Side-chain substitutions in a nanobody against a Nostoc PemK/MazF family toxin

The site on this type II toxin-antitoxin system toxin from Nostoc mixes nonpolar strand and loop side chains with threonines and an arginine. A binder must cover the greasy surface while compensating polar groups for the water it displaces. All structures and binding changes described here are computed predictions, and none has been measured.

Target sequence: MLQPDLLECGDVVIVTLPTSTPRGREQQGTRPAVVVGIPWAEVRYPMLMIAPLTTQSGSWVFNNPSLYPRLPASAGGLPLSSIVLLDQTRGLDINRVLTYLGTLTPEQYVPIVDGLTQLFRQ

Starting nanobody sequence: EVQLVESGGGLVQPGGSLRLSCTASGMISIILVMGWYRQAPGNQRELAATILPNGKTIYADSVKGRFTISRDKNTVYLQMNSLKPEDTAVYYCHLIIVLGDGDAAEYWGQGTQVTVSS

Predicted complex (target, then binder):
């Protein structure tokens, strides 16, 4: 598996999201995600903070672009234009990372940081 | 459904070479990564080499300079040179594709044994 010291914020990875009971609207299954946080120093468990991606779009993307930043095809190795679901940012065990695809440019990553900052400073 | 067919394993003396191949068939949409993992007895499966969407290759440190990964369409190859006894393992083909809705799917081959021994 991927080692935690090889990942950095702005990396695009494929993850396996756990299923839950009862079911909610959270993304599940195997899908792309952006690494948005790497716990530092000595940690209890090897975790990452990730925001999952979707290719599905709708009015909600255009009505709230700071919460749902868009990434063009090729960004971070993504084959399709994708939307970052900042409202589904979560902790995830590093063992659930299947592979690294690529790294976002600073221009692509800044809106993600800005959106998370807004979300957490309410 | 996607199927992976591996070939090229076998018994070889230290310092020898082998070339593994793996062909993906079935309903293949967009390939994200294609590569090779290996598992020695009593160990966890570990990455050997992989090809990323932009064509960049990643190698485990233990095989750098000795192994070369390449891909032609739906077939990935692993050229293994200067083989050592420590390379003895079952080598698994690894594939991740994108499905039509943006989800990904992971597939593994059945594995091919590589044995490096006098």
């Amino acid at each position: 598996m991927l080692q935690p010291d090889l990942l950095e914020c702005g990396d695009v990875v494929i993850v396996t999201l756990p299923t839950s009971t009862p079911r909610g609207r959270e993304q599940q299954g195997t899908r792309p995600a952006v690494v948005v946080g790497i716990p530092w120093a000595e940690v209890r468990y090897p975790m990452l903070m990730i925001a999952p991606l979707t290719t599905q779009s709708g009015s909600w993307v255009f009505n709230n672009p700071s919460l749902y930043p868009r990434l063009p095809a090729s960004a971070g190795g993504l084959p399709l234009s994708s939307i970052v679901l900042l409202d589904q940012t979560r902790g995830l065990d590093i063992n659930r990372v299947l592979t690294y695809l690529g790294t976002l440019t600073p221009e692509q990553y800044v809106p993600i940081v800005d959106g998370l900052t807004q979300l957490f400073r309410q | 459904e996607v199927q992976l067919v591996e070939s090229g394993g076998g018994l070889v003396q230290p310092g020898g070479s082998l070339r593994l191949s793996c062909t993906a068939s079935g309903m293949i949409s967009i390939i994200l990564v294609m590569g090779w993992y290996r598992q020695a007895p009593g160990n966890q499966r570990e990455l050997a080499a992989t090809i990323l969407p932009n064509g960049k290759t990643i190698y485990a440190d233990s095989v750098k300079g000795r192994f070369t990964i390449s891909r032609d369409k739906n077939t990935v190859y692993l050229q293994m040179n200067s083989l050592k006894p420590e390379d003895t393992a079952v080598y698994y083909c690894h594939l991740i594709i994108v499905l039509g809705d943006g989800d990904a799917a992971e597939y593994w081959g059945q594995g091919t044994q590589v044995t490096v021994s006098s």

Residues are numbered sequentially along each chain, without an antibody numbering scheme. Each design makes one nanobody substitution in the best sequence so far, the incumbent, and is compared with it.

1. Isoleucine 30 to histidine, in CDR1, scores below the starting design. Isoleucine rests against target Pro79; histidine also reaches target Leu80, and binder Gly102 gains a backbone hydrogen bond to target Thr55. The added contacts do not explain the decline, though a polar ring may suit this nonpolar loop poorly.

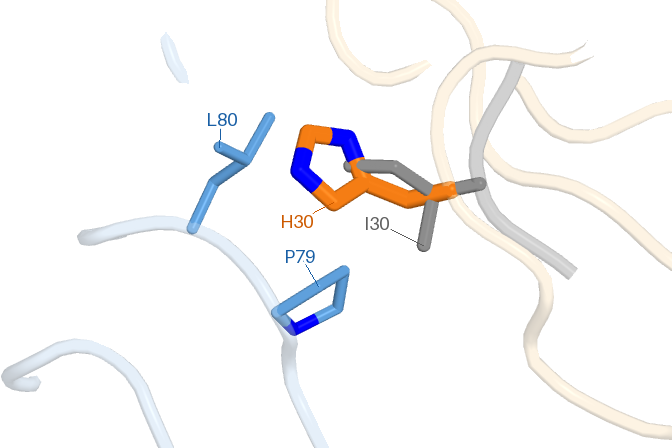
Isoleucine 30 to histidine beside target Pro79 and Leu80, with the old side chain gray, the new one orange and target residues blue. Each close-up shows one of several predicted models, with close polar atoms joined by dashes; the text goes by what most predictions agree on, which may be fewer bonds.

2. Leucine 99 to isoleucine, in CDR3, is predicted to strengthen binding and becomes the incumbent. Neither side chain makes lasting contact with the target, so any explanation is indirect. Branching closer to the backbone may steady the loop.

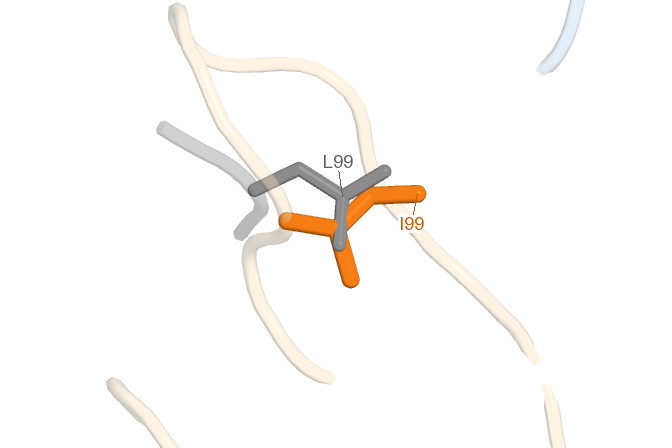
Leucine 99 to isoleucine, with no target residue near enough to draw.

3. Aspartate 103 to glycine, also in CDR3, is favored by the calculation and is carried forward. Aspartate forms a salt bridge with target Arg31, whereas glycine only grazes target Thr30 and Arg31. Binder Asp101 takes over the bridge, and binder Ile96 leaves target Leu98. An acid at 103 may cost more, through lost hydration or repulsion from Asp101, than its ion pair returns.

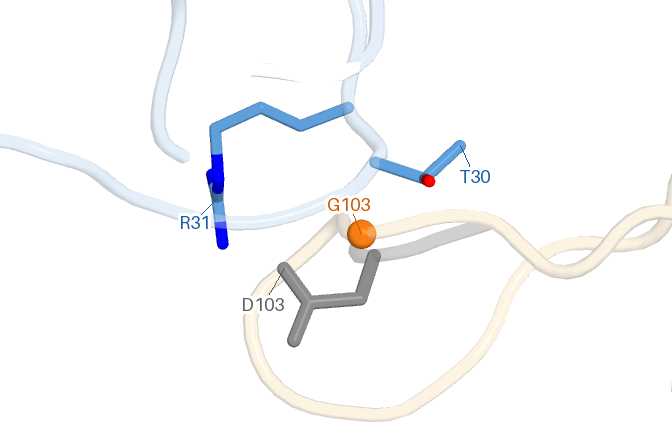
Aspartate 103 to glycine beside target Thr30 and Arg31.

4. Proline 53 to phenylalanine, in CDR2, leaves computed binding about level, and proline stays. The ring trades target Gly77 and Leu101 for target Leu78 and Pro79. Binder Leu52 picks up Leu101, while contacts with target Met1 and Leu98 lapse. The gains and losses appear to cancel.

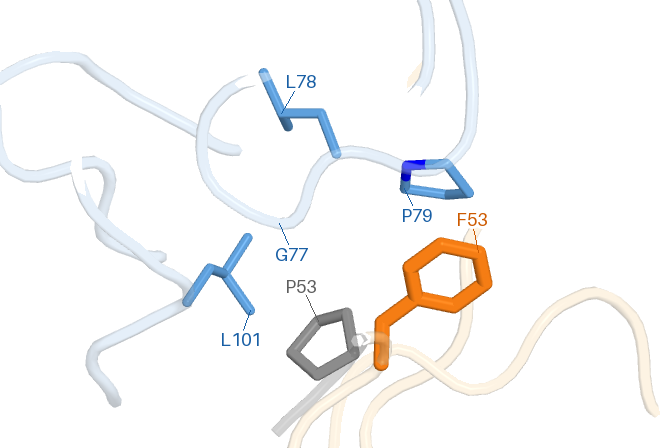
Proline 53 to phenylalanine with target Gly77, Leu78, Pro79 and Leu101.

5. Leucine 52 to phenylalanine, in CDR2, scores far below the incumbent. The ring keeps leucine's contact with target Tyr100 and adds target Leu101, but binder Leu32 loses target Ile14 and binder Pro53 loses target Gly77. The larger group probably unseats its neighbors.

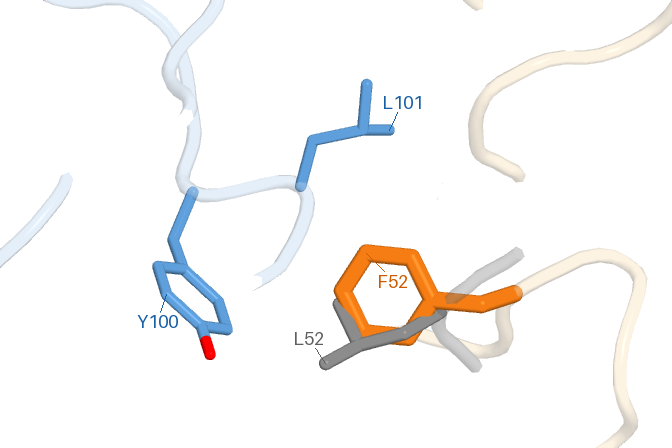
Leucine 52 to phenylalanine beside target Tyr100 and Leu101.

6. With leucine 52 to glutamine, the modelled interface deteriorates sharply. Glutamine gives up target Tyr100 to lie against target Leu101 and hydrogen-bond to its backbone. Binder Leu32 and Val33 lose target Ile14 and Thr99, respectively. Together with design 5, this suggests that both the shape and the nonpolar character of leucine matter.

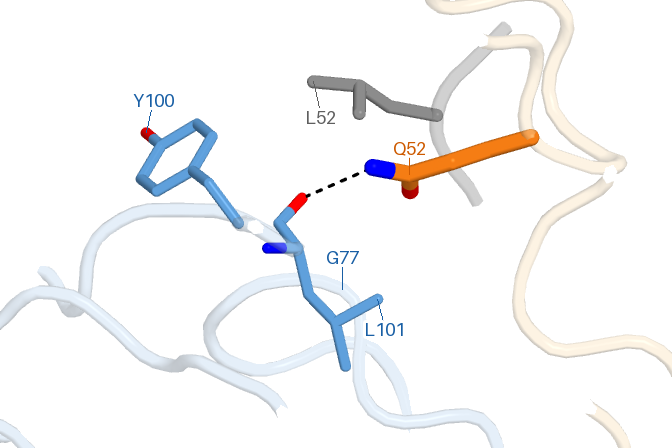
Leucine 52 to glutamine with target Gly77, Tyr100 and Leu101.

7. Glycine 103 to lysine makes no appreciable difference to the prediction, and glycine is retained. Where glycine has little contact, lysine brings a positive charge near target Arg31, and binder Asp101 loses its bonds to target Arg31 and Thr55. The contacts do not explain this tolerance, although it hints that the salt bridge contributes little.

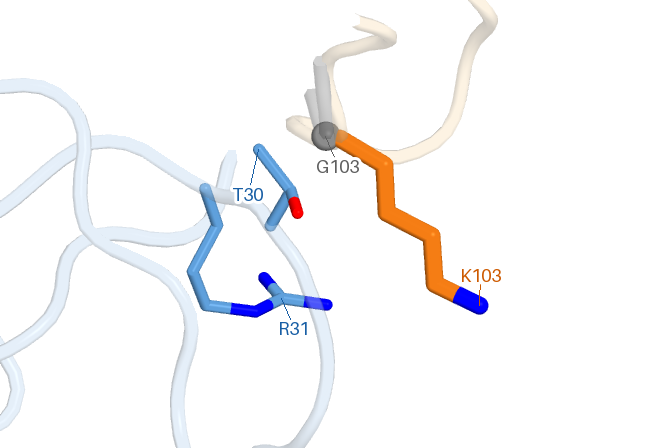
Glycine 103 to lysine beside target Thr30 and Arg31.

8. Glycine 102 to tryptophan, in CDR3, is disfavored by the calculation. Tryptophan spreads over target Pro32, Leu53 to Thr55 and Leu78 to Leu80, and hydrogen-bonds to target Ser82. However, glycine's backbone bond to target Thr55 disappears, and binder Leu32 leaves target Ile14 and Leu101. The new packing seems to come at the expense of the existing fit.

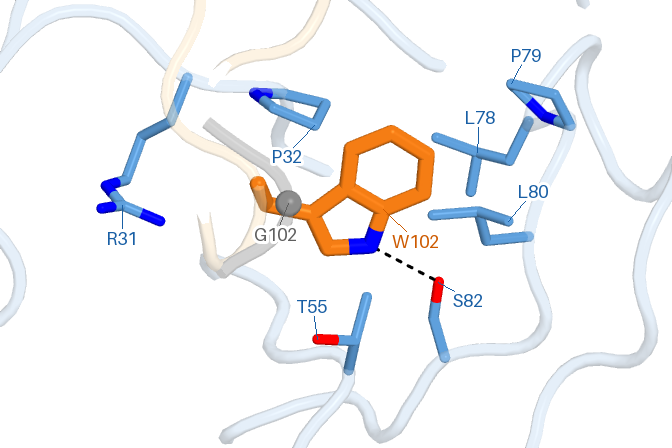
Glycine 102 to tryptophan among target Arg31, Pro32, Thr55, Leu78, Pro79, Leu80 and Ser82.

9. Valine 33 to isoleucine, in CDR1, scores on a par with the incumbent and is not adopted. Isoleucine keeps the contact with target Thr99 and extends to target Leu101, while binder Leu32 loses target Ile14 and Leu101. The extra carbon apparently just redistributes the packing.

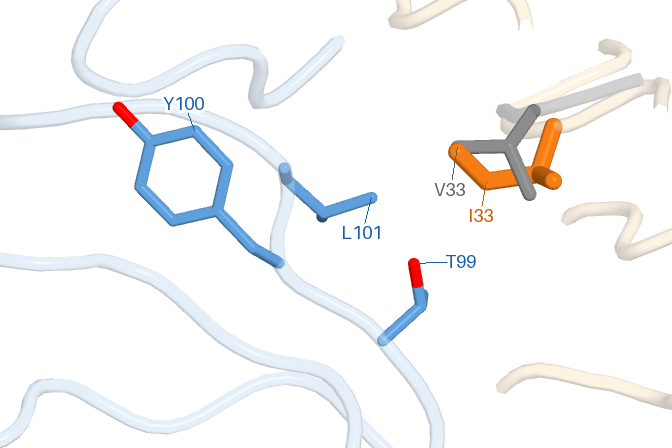
Valine 33 to isoleucine beside target Thr99, Tyr100 and Leu101.

10. Valine 33 to tyrosine is predicted to weaken binding greatly. Tyrosine still meets target Thr99, but binder Ile96 loses that residue, and binder Leu32 and Ala104 both lose target Ile14. A space that accepts valine or isoleucine is probably too tight for an aromatic ring.

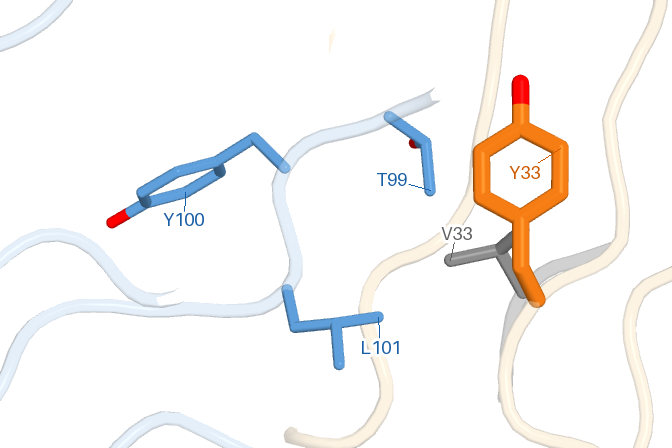
Valine 33 to tyrosine beside target Thr99, Tyr100 and Leu101.

11. For aspartate 101 to glutamine, in CDR3, computed binding holds steady, so aspartate remains. Its salt bridge to target Arg31, backbone hydrogen bond to target Thr55 and packing against target Gln56 all fade to glancing contact. These interactions may only just repay the cost of removing water.

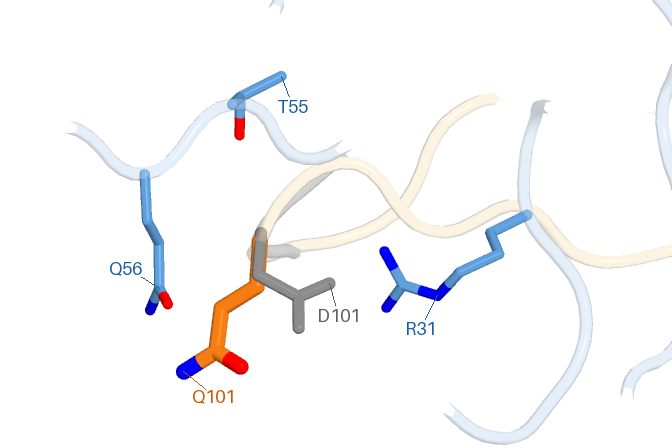
Aspartate 101 to glutamine with target Arg31, Thr55 and Gln56.

12. Isoleucine 97 to phenylalanine, in CDR3, is neutral in the calculation, and the incumbent stands. Neither residue engages the target consistently, which plausibly accounts for the result. Binder Tyr37 loses target Met1 at no evident cost.

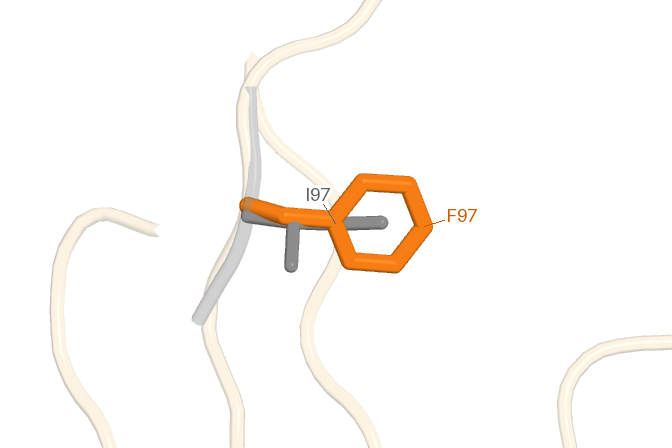
Isoleucine 97 to phenylalanine, with no target residue within drawing range.

13. Leucine 32 to arginine, in CDR1, sends computed binding steeply down. Leucine sits against target Ile14, Pro79 and Leu101, whereas arginine finds no stable partner. Binder Ile30 and Pro53 also lose contacts, and binder Gly102 loses its hydrogen bond. A charged group is likely a poor match for this hydrophobic patch.

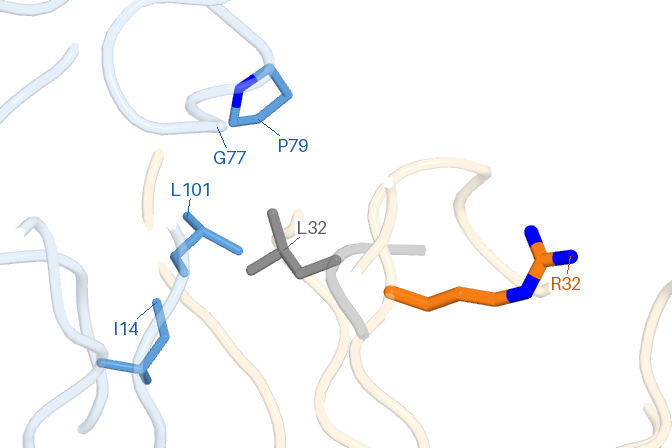
Leucine 32 to arginine with target Ile14, Gly77, Pro79 and Leu101.

14. Glycine 102 to methionine scores below the incumbent. Methionine lies against target Pro32, Thr55 and Pro79, but the backbone bond to Thr55 is lost, along with the contact between binder Leu32 and target Leu101. Because a flexible side chain and a rigid one both do this, the loop may depend on glycine's small size or backbone freedom.

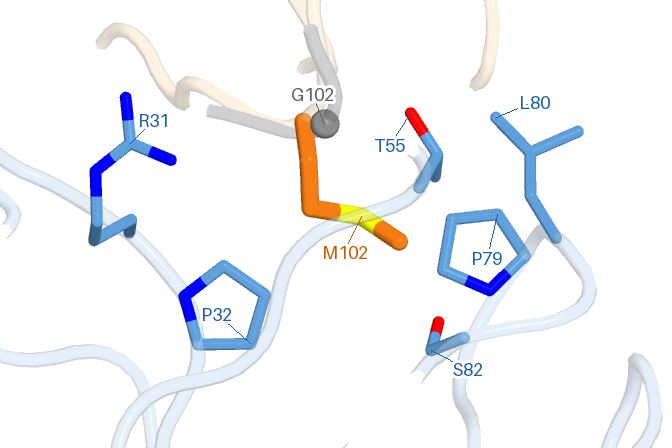
Glycine 102 to methionine among target Arg31, Pro32, Thr55, Pro79, Leu80 and Ser82.

15. Aspartate 101 to histidine leaves the predicted binding essentially unchanged and is not kept. A hydrogen bond to target Gln56 replaces aspartate's bonds to target Arg31 and Thr55, and binder Ile96 regains target Leu98. As with glutamine, the negative charge appears dispensable.

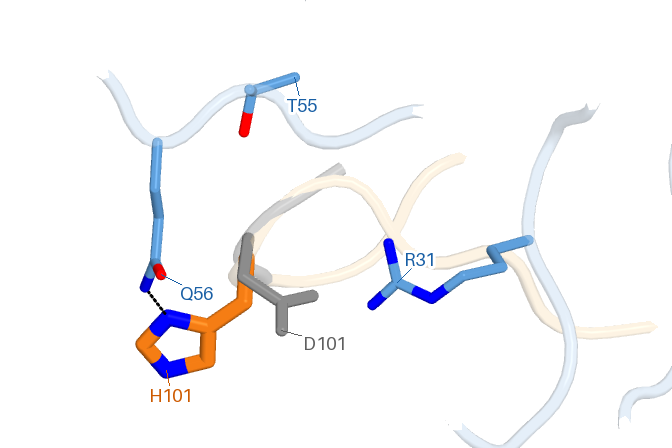
Aspartate 101 to histidine with target Arg31, Thr55 and Gln56.

16. Alanine 104 to leucine, in CDR3, is strongly disfavored by the calculation. Leucine preserves the packing against target Ile14 and Thr30 and the main-chain hydrogen bond with Thr30, and adds target Arg31 and Pro32. Some nearby contacts form, but binder Ile30 loses target Pro79 and binder Val33 loses target Thr99. The added bulk may shift the nanobody's seating.

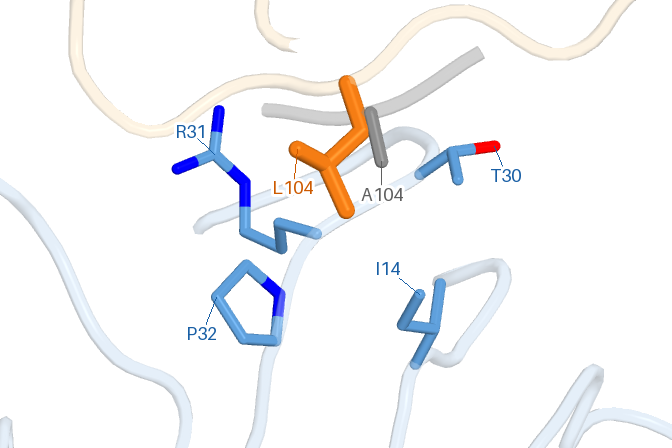
Alanine 104 to leucine with target Ile14, Thr30, Arg31 and Pro32.

17. Computed binding goes down with proline 53 to valine. Valine keeps target Gly77 but loses target Leu101, which passes to binder Leu52, and binder Ala104 leaves target Ile14. Valine may lack both proline's backbone constraint and the compensating reach of phenylalanine.

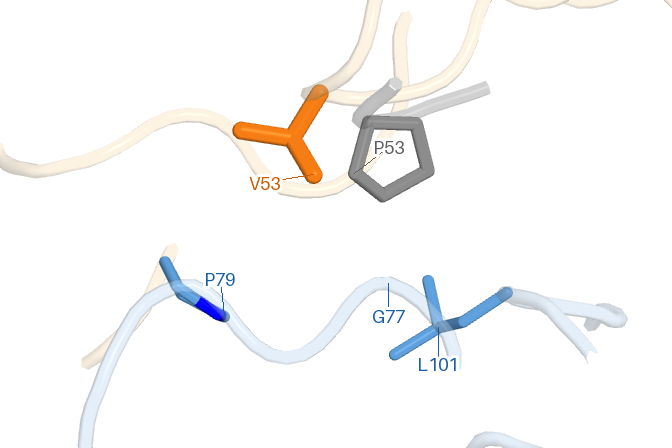
Proline 53 to valine with target Gly77, Pro79 and Leu101.

18. With leucine 32 to tyrosine, the modelled interface improves, giving a new incumbent. Tyrosine retains target Ile14, Pro79 and Leu101 and adds target Pro32. Binder Leu52 gains target Leu101, and binder Ile58 gains target Tyr100. Aromatic rings pack well against proline, and this one seems to fill the patch that arginine cannot occupy without displacing its neighbors.

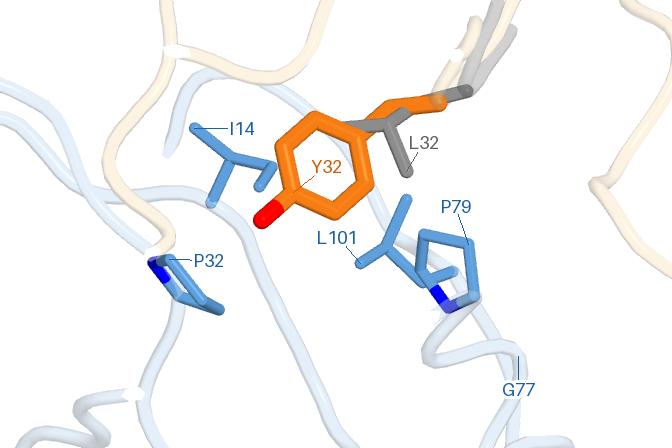
Leucine 32 to tyrosine among target Ile14, Pro32, Gly77, Pro79 and Leu101.

19. Leucine 52 to phenylalanine, now alongside binder Tyr32, scores below the incumbent. Leucine touches target Tyr100 and Leu101, but phenylalanine keeps only Leu101. Binder Pro53 loses target Gly77 and Leu101, and binder Val33 loses target Thr99. The penalty is milder than in design 5, and crowding is again the likely cause.

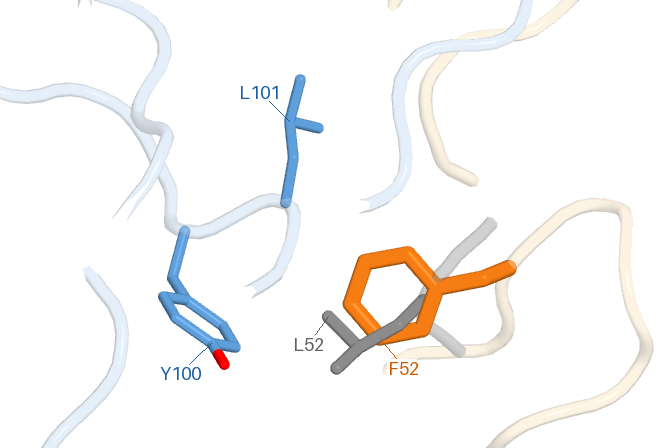
Leucine 52 to phenylalanine in the Tyr32 background, beside target Tyr100 and Leu101.

The best overall is design 18, which combines leucine 99 to isoleucine, aspartate 103 to glycine and leucine 32 to tyrosine. It scores far above the starting nanobody, and its interface is predicted with confidence.

Final nanobody sequence: EVQLVESGGGLVQPGGSLRLSCTASGMISIIYVMGWYRQAPGNQRELAATILPNGKTIYADSVKGRFTISRDKNTVYLQMNSLKPEDTAVYYCHLIIVIGDGGAAEYWGQGTQVTVSS

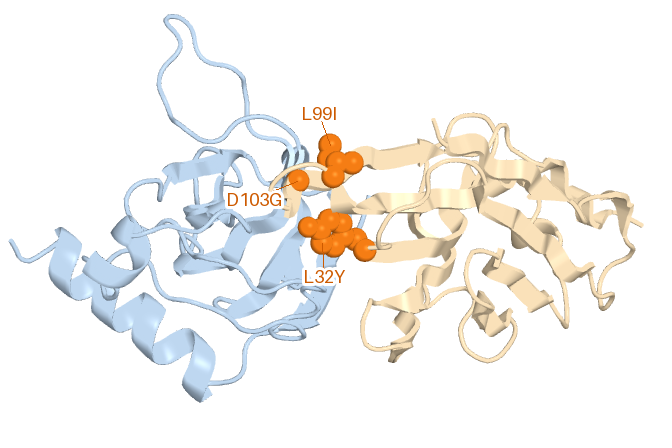
The final complex, with the target pale blue, the binder pale orange and side chains that differ from the start as orange spheres.

The predictions favor a closely fitted, mostly nonpolar interface. Binder position 32 covers target Ile14, Pro32, Pro79 and Leu101, preferring tyrosine to leucine, with arginine strongly disfavored. Around it, the calculation supports isoleucine at 30 against target Pro79 and Leu80, valine or isoleucine at 33 against target Thr99, and leucine at 52 against target Tyr100 and Leu101. Binder position 53 accepts proline or phenylalanine more readily than valine.

In CDR3, the predictions favor small residues that hydrogen-bond through the backbone: binder Gly102 to target Thr55 and binder Ala104 to target Thr30. Binder position 101 tolerates several polar side chains, glycine is preferred to aspartate at 103, and isoleucine helps at 99 without steady target contact. A salt bridge to target Arg31 appears unnecessary. The main things to avoid are charged or polar replacements for the aliphatic residues at binder positions 30, 32 and 52, the aromatic tyrosine at 32 excepted, and substantial added bulk at 33, 52, 102 and 104, where new contacts, if any, tend to displace existing ones.